Q: A lone tryptophan sits among the arginines of this site on the head-tail adaptor protein from Alphaproteobacteria. How does an 82-residue minibinder meet that surface?

The target: MSGIAIGEMRERVTLQSPSRTPDGAGGAEVTWTSGATVWAKVEDRGGSERLAGERLAAGTKLRLTIRYRSGITTEMRVLWNARVLNIRAVGNPDGRKRFLVLDCEEET

The starting binder: SEDEYMREFFEELLDEDFDPEEDEQLLNVYHFMLEDKKYRKEFLKVVKKAKKKKMSKKKVLKEFKKIDNKRKKDGNLPDLFQ

Here is the predicted structure of the unmutated complex.
């Protein structure tokens, strides 16, 4: 059964790409350009399996599920509720073009 | 319940072939119907018709867009179909 659990996709997230802009001094400023704002399911992955030995690592790990789209890379990041989430992995869990899973780590 | 009826309908449409623009438009209407009661009944009439007649995703979006155009003329409201 190919149900879509849209009731769990209750968050708005904005996909951001890095951009380089000349700064007038011979170098470039790296800024983030906002692309699509989409509905997402957001799951906290910093749960109990990570607490015993790895809480000293980087910030909160989050798994986002969004509707399928091309062009999402690990160079991008996600803005959610004023929180910056770095994309560490992009997955297509059922091998079909229906959903993408973004494994993210919050920037501290 | 009516919210469950709506959710099941939208989930069935989103299970068709993907289109990121159309899929986000559907999700925008779904969430709008959950929050705004003024136009919810007009959108719901389309949902009931579409379910009975087994309308395609594209045809449903066309009908929703007619309602959104009327809604925008009535006030300064967000565009669900950008």
């Amino acid at each position: 059964m190919s149900g879509i659990a849209i009731g769990e996709m209750r968050e708005r997230v904005t996909l951001q790409s890095p951009s380089r802009t000349p700064d007038g001094a011979g170098g470039a400023e790296v800024t983030w350009t906002s692309g699509a704002t989409v509905w997402a399911k957001v799951e906290d992955r910093g749960g109990s399996e990570r607490l015993a030995g790895e809480r000293l690592a980087a910030g909160t790990k989050l798994r986002l599920t969004i509707r399928y789209r091309s062009g999402i890379t690990t160079e991008m990041r996600v803005l959610w509720n004023a929180r910056v989430l770095n994309i560490r992995a992009v997955g297509n869990p059922d091998g079909r073009k229906r959903f993408l899973v973004l494994d993210c780590e919050e920037e501290t | 319940s009516e919210d469950e009826y709506m959710r099941e309908f939208f989930e069935e449409l989103l299970d068709e072939d993907f289109d990121p623009e159309e899929d986000e438009q559907l999700l925008n209407v779904y969430h709008f119907m959950l929050e705004d009661k003024k136009y919810r009944k007009e959108f719901l009439k389309v949902v009931k018709k579409a379910k009975k007649k087994k309308m395609s995703k594209k045809k449903v979006l066309k009908e929703f867009k007619k309602i959104d155009n009327k809604r925008k003329k009535d006030g300064n409201l967000p565009d669900l179909f950008q």

A: The binder's second helix lies against that tryptophan, Trp39, and its first two helices flank the target's Ile6. Acidic binder residues pair with the target's Arg12, Arg67 and Arg98. All structures and outcomes here are computed, with no measurement behind them.

Q: Call the best design so far the parent. How does Leu14Ala, in the binder's first helix, compare with it?

A: It probably underperforms the parent. Leucine rests against the target's Ile6 and Arg67, with a backbone hydrogen bond to Arg67, whereas alanine only grazes Ile6. The binder's Tyr30 also leaves Ile6, and new packing elsewhere apparently cannot compensate.

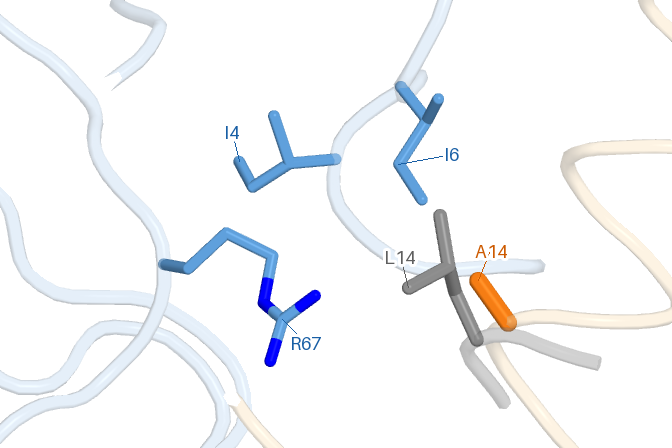
Leu14Ala, with the old side chain gray, the new one orange, and target residues Ile4, Ile6 and Arg67 blue. In every panel, a dashed line is a polar contact in that particular model; a bond that most other predictions lack is treated as absent in the text.

Q: Is binding worse or better with Asn28Phe, in the second helix?

A: Worse, by prediction. Asparagine hydrogen-bonds to the target's Trp39, while phenylalanine cannot and leans on the target's Arg12 instead. The polar contact seems the more valuable.

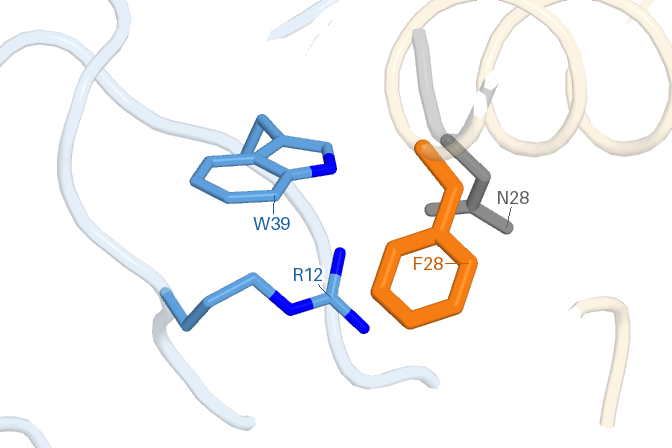
Asn28Phe beside target residues Arg12 and Trp39.

Q: Would Arg7Phe, in the first helix, tighten or loosen the grip?

A: Neither, likely. The ring keeps arginine's contact with the target's Ile6 and adds neighboring Ala5, to no evident benefit. Arg7 stays.

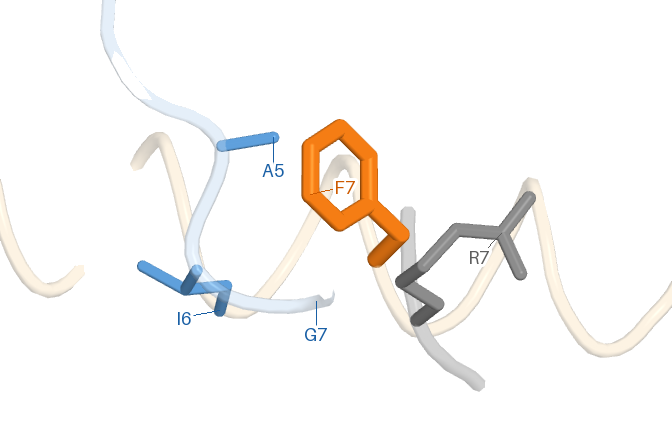
Arg7Phe with target residues Ala5, Ile6 and Gly7.

Q: Suppose I claim Pro20Glu, in the second helix, makes a better binder. Do you agree?

A: I agree, it is predicted to bind better. Proline merely rests against the target's Arg69. Glutamate keeps that contact, adds a salt bridge to it, and hydrogen-bonds to the backbone and side chain of the target's Ser70. These polar links plausibly explain the gain, and this mutant becomes the parent.

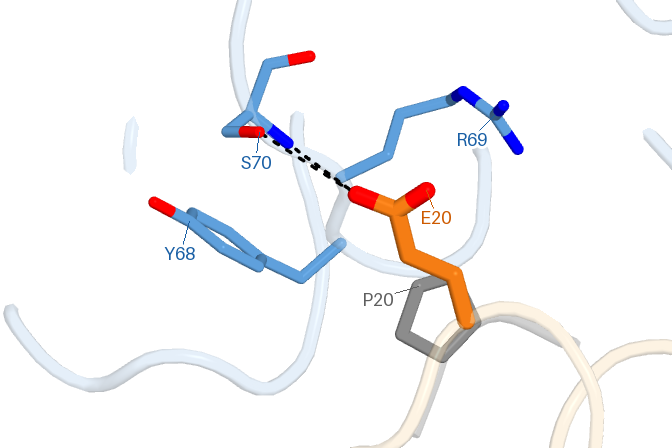
Pro20Glu with target residues Tyr68, Arg69 and Ser70.

Q: How does His31Phe, further along that helix, compare?

A: It probably matches the parent. Histidine hydrogen-bonds to the backbone of the target's Met9 and touches Arg10 and Trp39. Phenylalanine gives up the bond but packs against the target's Gly7, Met9, Arg10 and Trp39, perhaps an even trade. His31 stays.

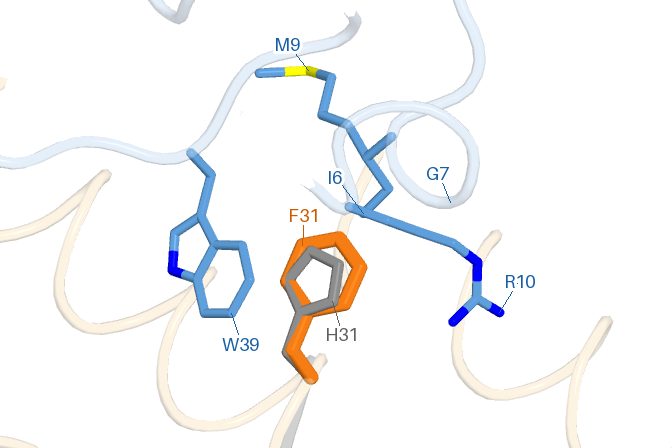
His31Phe among target residues Gly7, Met9, Arg10 and Trp39.

Q: Is binding worse or better with Phe18Val, in the loop between those helices?

A: Better, in the prediction, so valine is carried forward. Phenylalanine touches the target's Tyr68 and Lys97, while valine reaches only Tyr68. The contacts do not explain the gain.

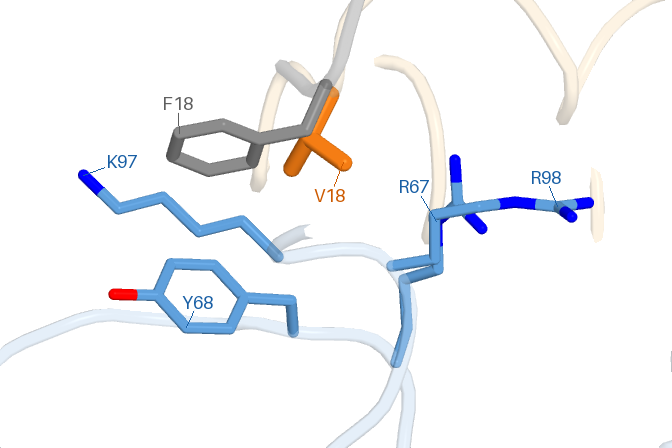
Phe18Val near target residues Arg67, Tyr68, Lys97 and Arg98.

Q: Would Tyr30Ser, in the second helix, tighten or loosen the hold?

A: It is expected to loosen it. Tyrosine covers the target's Ile6 and Gly7, but serine scarcely reaches Ile6. The binder's Phe10 now meets Ile6, apparently without replacing the lost ring.

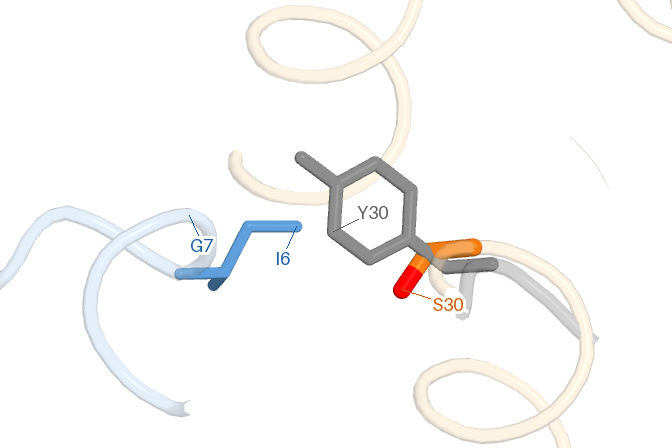
Tyr30Ser beside target residues Ile6 and Gly7.

Q: Agree or disagree: His31Phe improves the parent now that it carries Val18?

A: Disagree; predicted binding is about equal. Broader packing again replaces the hydrogen bond to the target's Met9, and the binder's Glu24 loses its salt bridge to the target's Arg12. The parent keeps histidine.

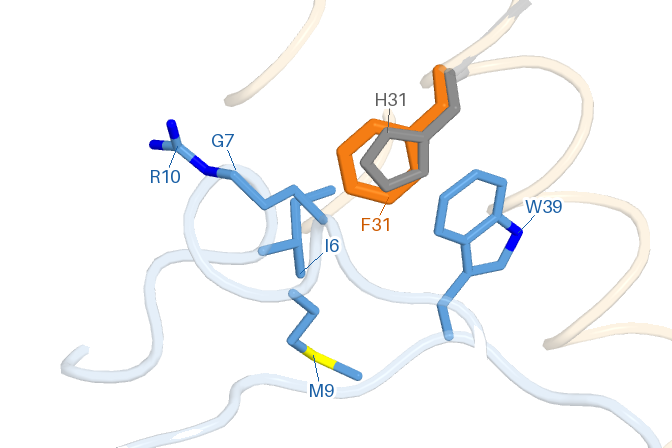
His31Phe with target residues Gly7, Met9, Arg10 and Trp39.

Q: How does Glu20Asp measure up?

A: It probably falls short of the parent. Aspartate still touches and pairs with the target's Arg69, but the hydrogen bonds to Ser70 beside it vanish. The side chain is a carbon shorter, which suggests that reach matters as well as charge.

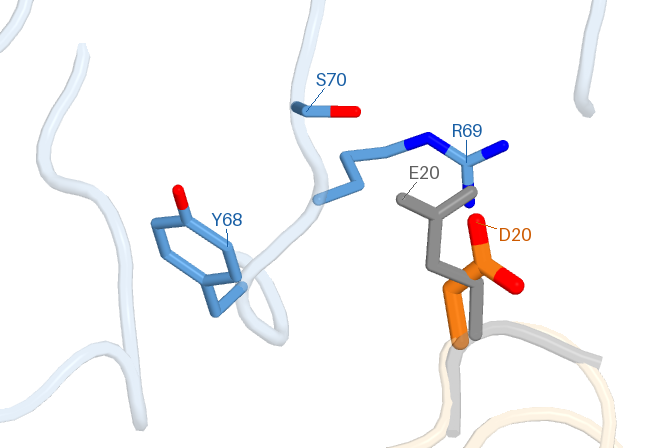
Glu20Asp near target residues Tyr68, Arg69 and Ser70.

Q: And is Glu20Lys worse or better?

A: Worse, as modelled. Lysine still lies against the target's Arg69, but puts like charges together and loses the bonds to Ser70, which probably accounts for the decline. The binder's Val18 also leaves the target's Tyr68.

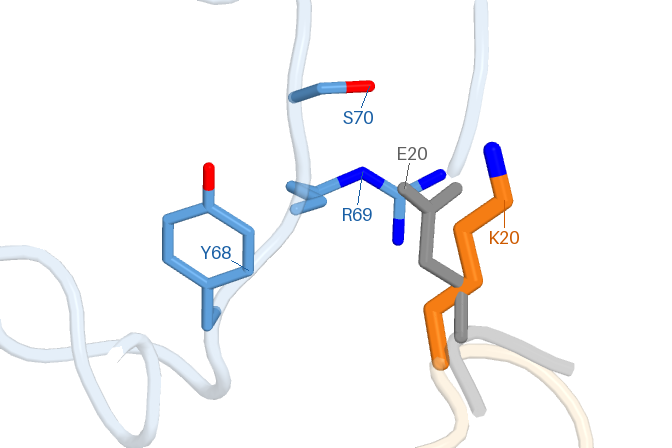
Glu20Lys near target residues Tyr68, Arg69 and Ser70.

Q: Would Glu24Gln, in the second helix, tighten or loosen the grip?

A: Loosen it, the prediction says. Glutamine preserves the packing against the target's Val38 and the hydrogen bond to the Trp39 backbone, but loses the salt bridge to the target's Arg12. With shape so similar, the missing charge is the likely cause.

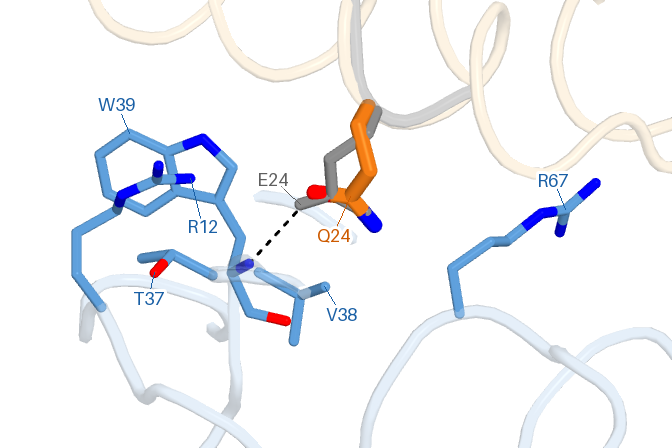
Glu24Gln with target residues Arg12, Val38 and Trp39.

Q: Say I claim the Leu14Tyr mutant binds better. Do you agree?

A: I disagree; it is predicted to bind worse. Tyrosine retains leucine's contacts and adds the target's Met9 and Phe99. However, the binder's Val18 shifts from the target's Tyr68 to Arg67, and Glu20 loses its bonds to the target's Ser70. The larger ring may displace this stretch of binder.

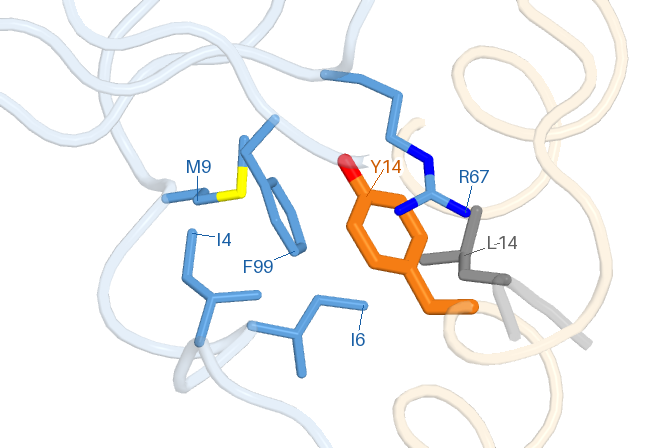
Leu14Tyr among target residues Ile6, Met9, Arg67 and Phe99.

Q: How does Asp23Glu, in the second helix, affect the binder?

A: It probably underperforms the parent. Either acid packs against the target's Arg67 and forms a salt bridge. Yet the binder's Val18 loses the target's Tyr68, and Glu20 loses its bond to the target's Ser70 side chain, so the extra length may unsettle neighbors.

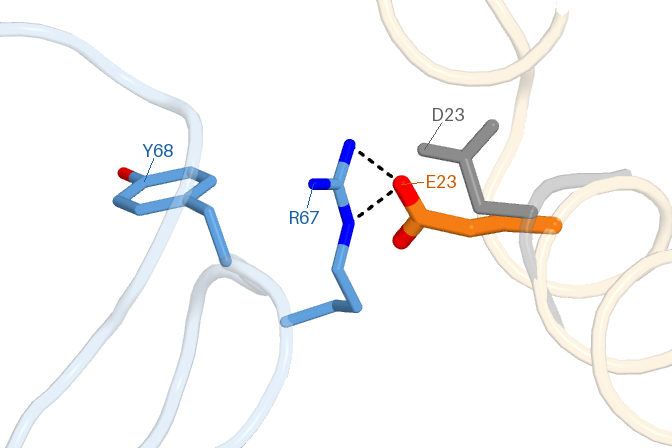
Asp23Glu beside target residues Arg67 and Tyr68.

Q: Is binding worse or better with Asp15Glu, in the first helix?

A: Better, as computed, and this mutant becomes the parent. The salt bridge to the target's Arg98 remains, and the glutamate's backbone now hydrogen-bonds to that arginine too. The longer side chain may let the pair settle more favorably.

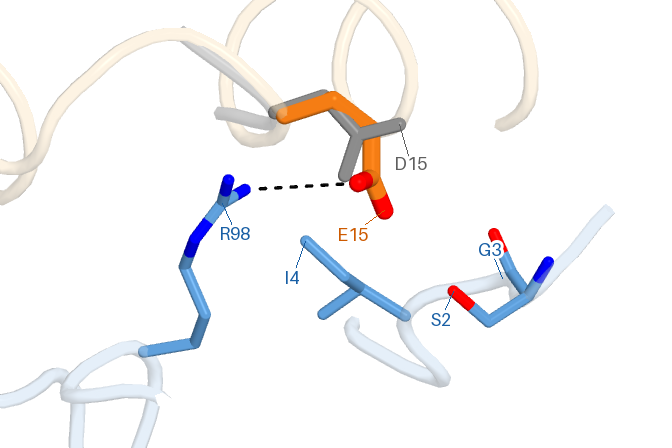
Asp15Glu with target residues Ser2, Gly3, Ile4 and Arg98.

Q: On this parent, would Glu20Lys tighten or loosen the hold?

A: It is again expected to loosen it. Lysine forfeits the bonds to the target's Ser70 and brings positive charge beside Arg69. Nothing is lost elsewhere this time, which points to a local cause.

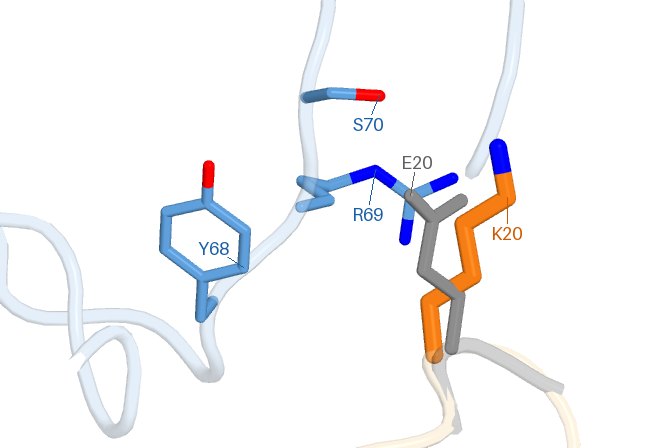
Glu20Lys beside target residues Tyr68, Arg69 and Ser70.

Q: Agree or disagree: with Glu15 in place, His31Phe makes a better binder?

A: Disagree; it is modelled as about equal. Added packing against the target's Gly7, Met9 and Arg10 again seems to offset the lost hydrogen bond to the Met9 backbone. His31 remains.

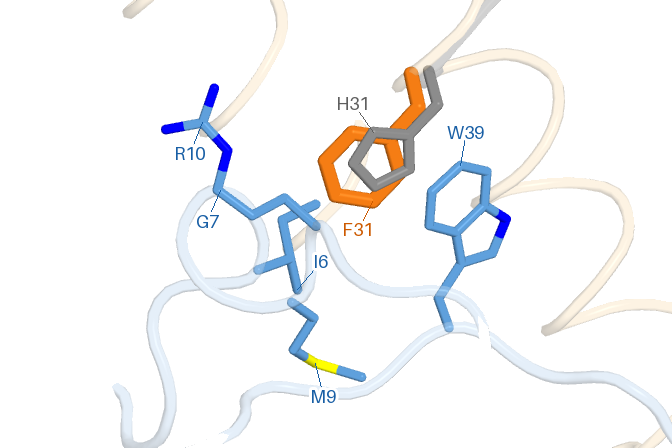
His31Phe near target residues Gly7, Met9, Arg10 and Trp39.

Q: How does Glu11Leu, in the first helix, compare?

A: It probably matches the parent and is not kept. Leucine still touches the target's Ile6, but loses the hydrogen bond to its backbone and the contact with Ile4. The binder's Leu14 also leaves Ile6. New packing of the binder's Glu15 and Val18 against the target's Arg98 and Lys97, respectively, may compensate.

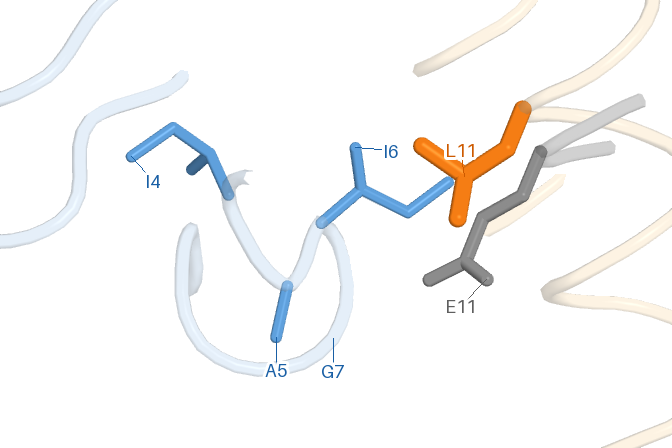
Glu11Leu with target residues Ile4, Ala5, Ile6 and Gly7.

Q: Which design is best overall?

A: The one carrying Asp15Glu, Phe18Val and Pro20Glu. It is predicted to bind far better than the start, and its interface is modelled with confidence.

Its sequence: SEDEYMREFFEELLEEDVDEEEDEQLLNVYHFMLEDKKYRKEFLKVVKKAKKKKMSKKKVLKEFKKIDNKRKKDGNLPDLFQ

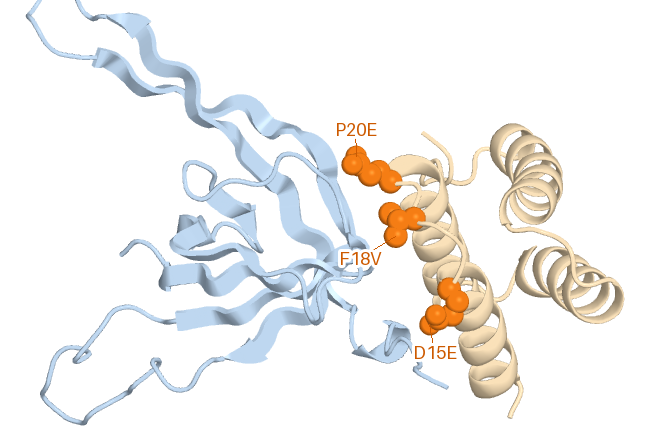
The final complex, with the target pale blue, the binder pale orange, and side chains that differ from the start as orange spheres.

Q: What does this target want from a binder?

A: The predictions favor acids of suitable length facing its arginines. That means binder Glu15 for target Arg98, Glu20 for target Arg69 and Ser70, the shorter Asp23 for target Arg67, and Glu24 for target Arg12.

Around the target's Ile6, they favor a medium-sized hydrophobic leucine at binder position 14 and a tyrosine ring at 30. They also prefer a compact valine at 18 and a hydrogen-bonding asparagine at 28, facing the target's Trp39. The binder's Leu27 spans Ile6 and Trp39 but is untested. Positions 7 and 31 tolerate phenylalanine, and 11 tolerates leucine, without gain.

They disfavor reversing the charge or shortening the acid at 20, lengthening it at 23, neutralizing 24, shrinking 14 or 30, and placing bulky rings at 14 or 28. Extra contacts alone do not ensure better predicted binding, especially when neighboring residues lose theirs.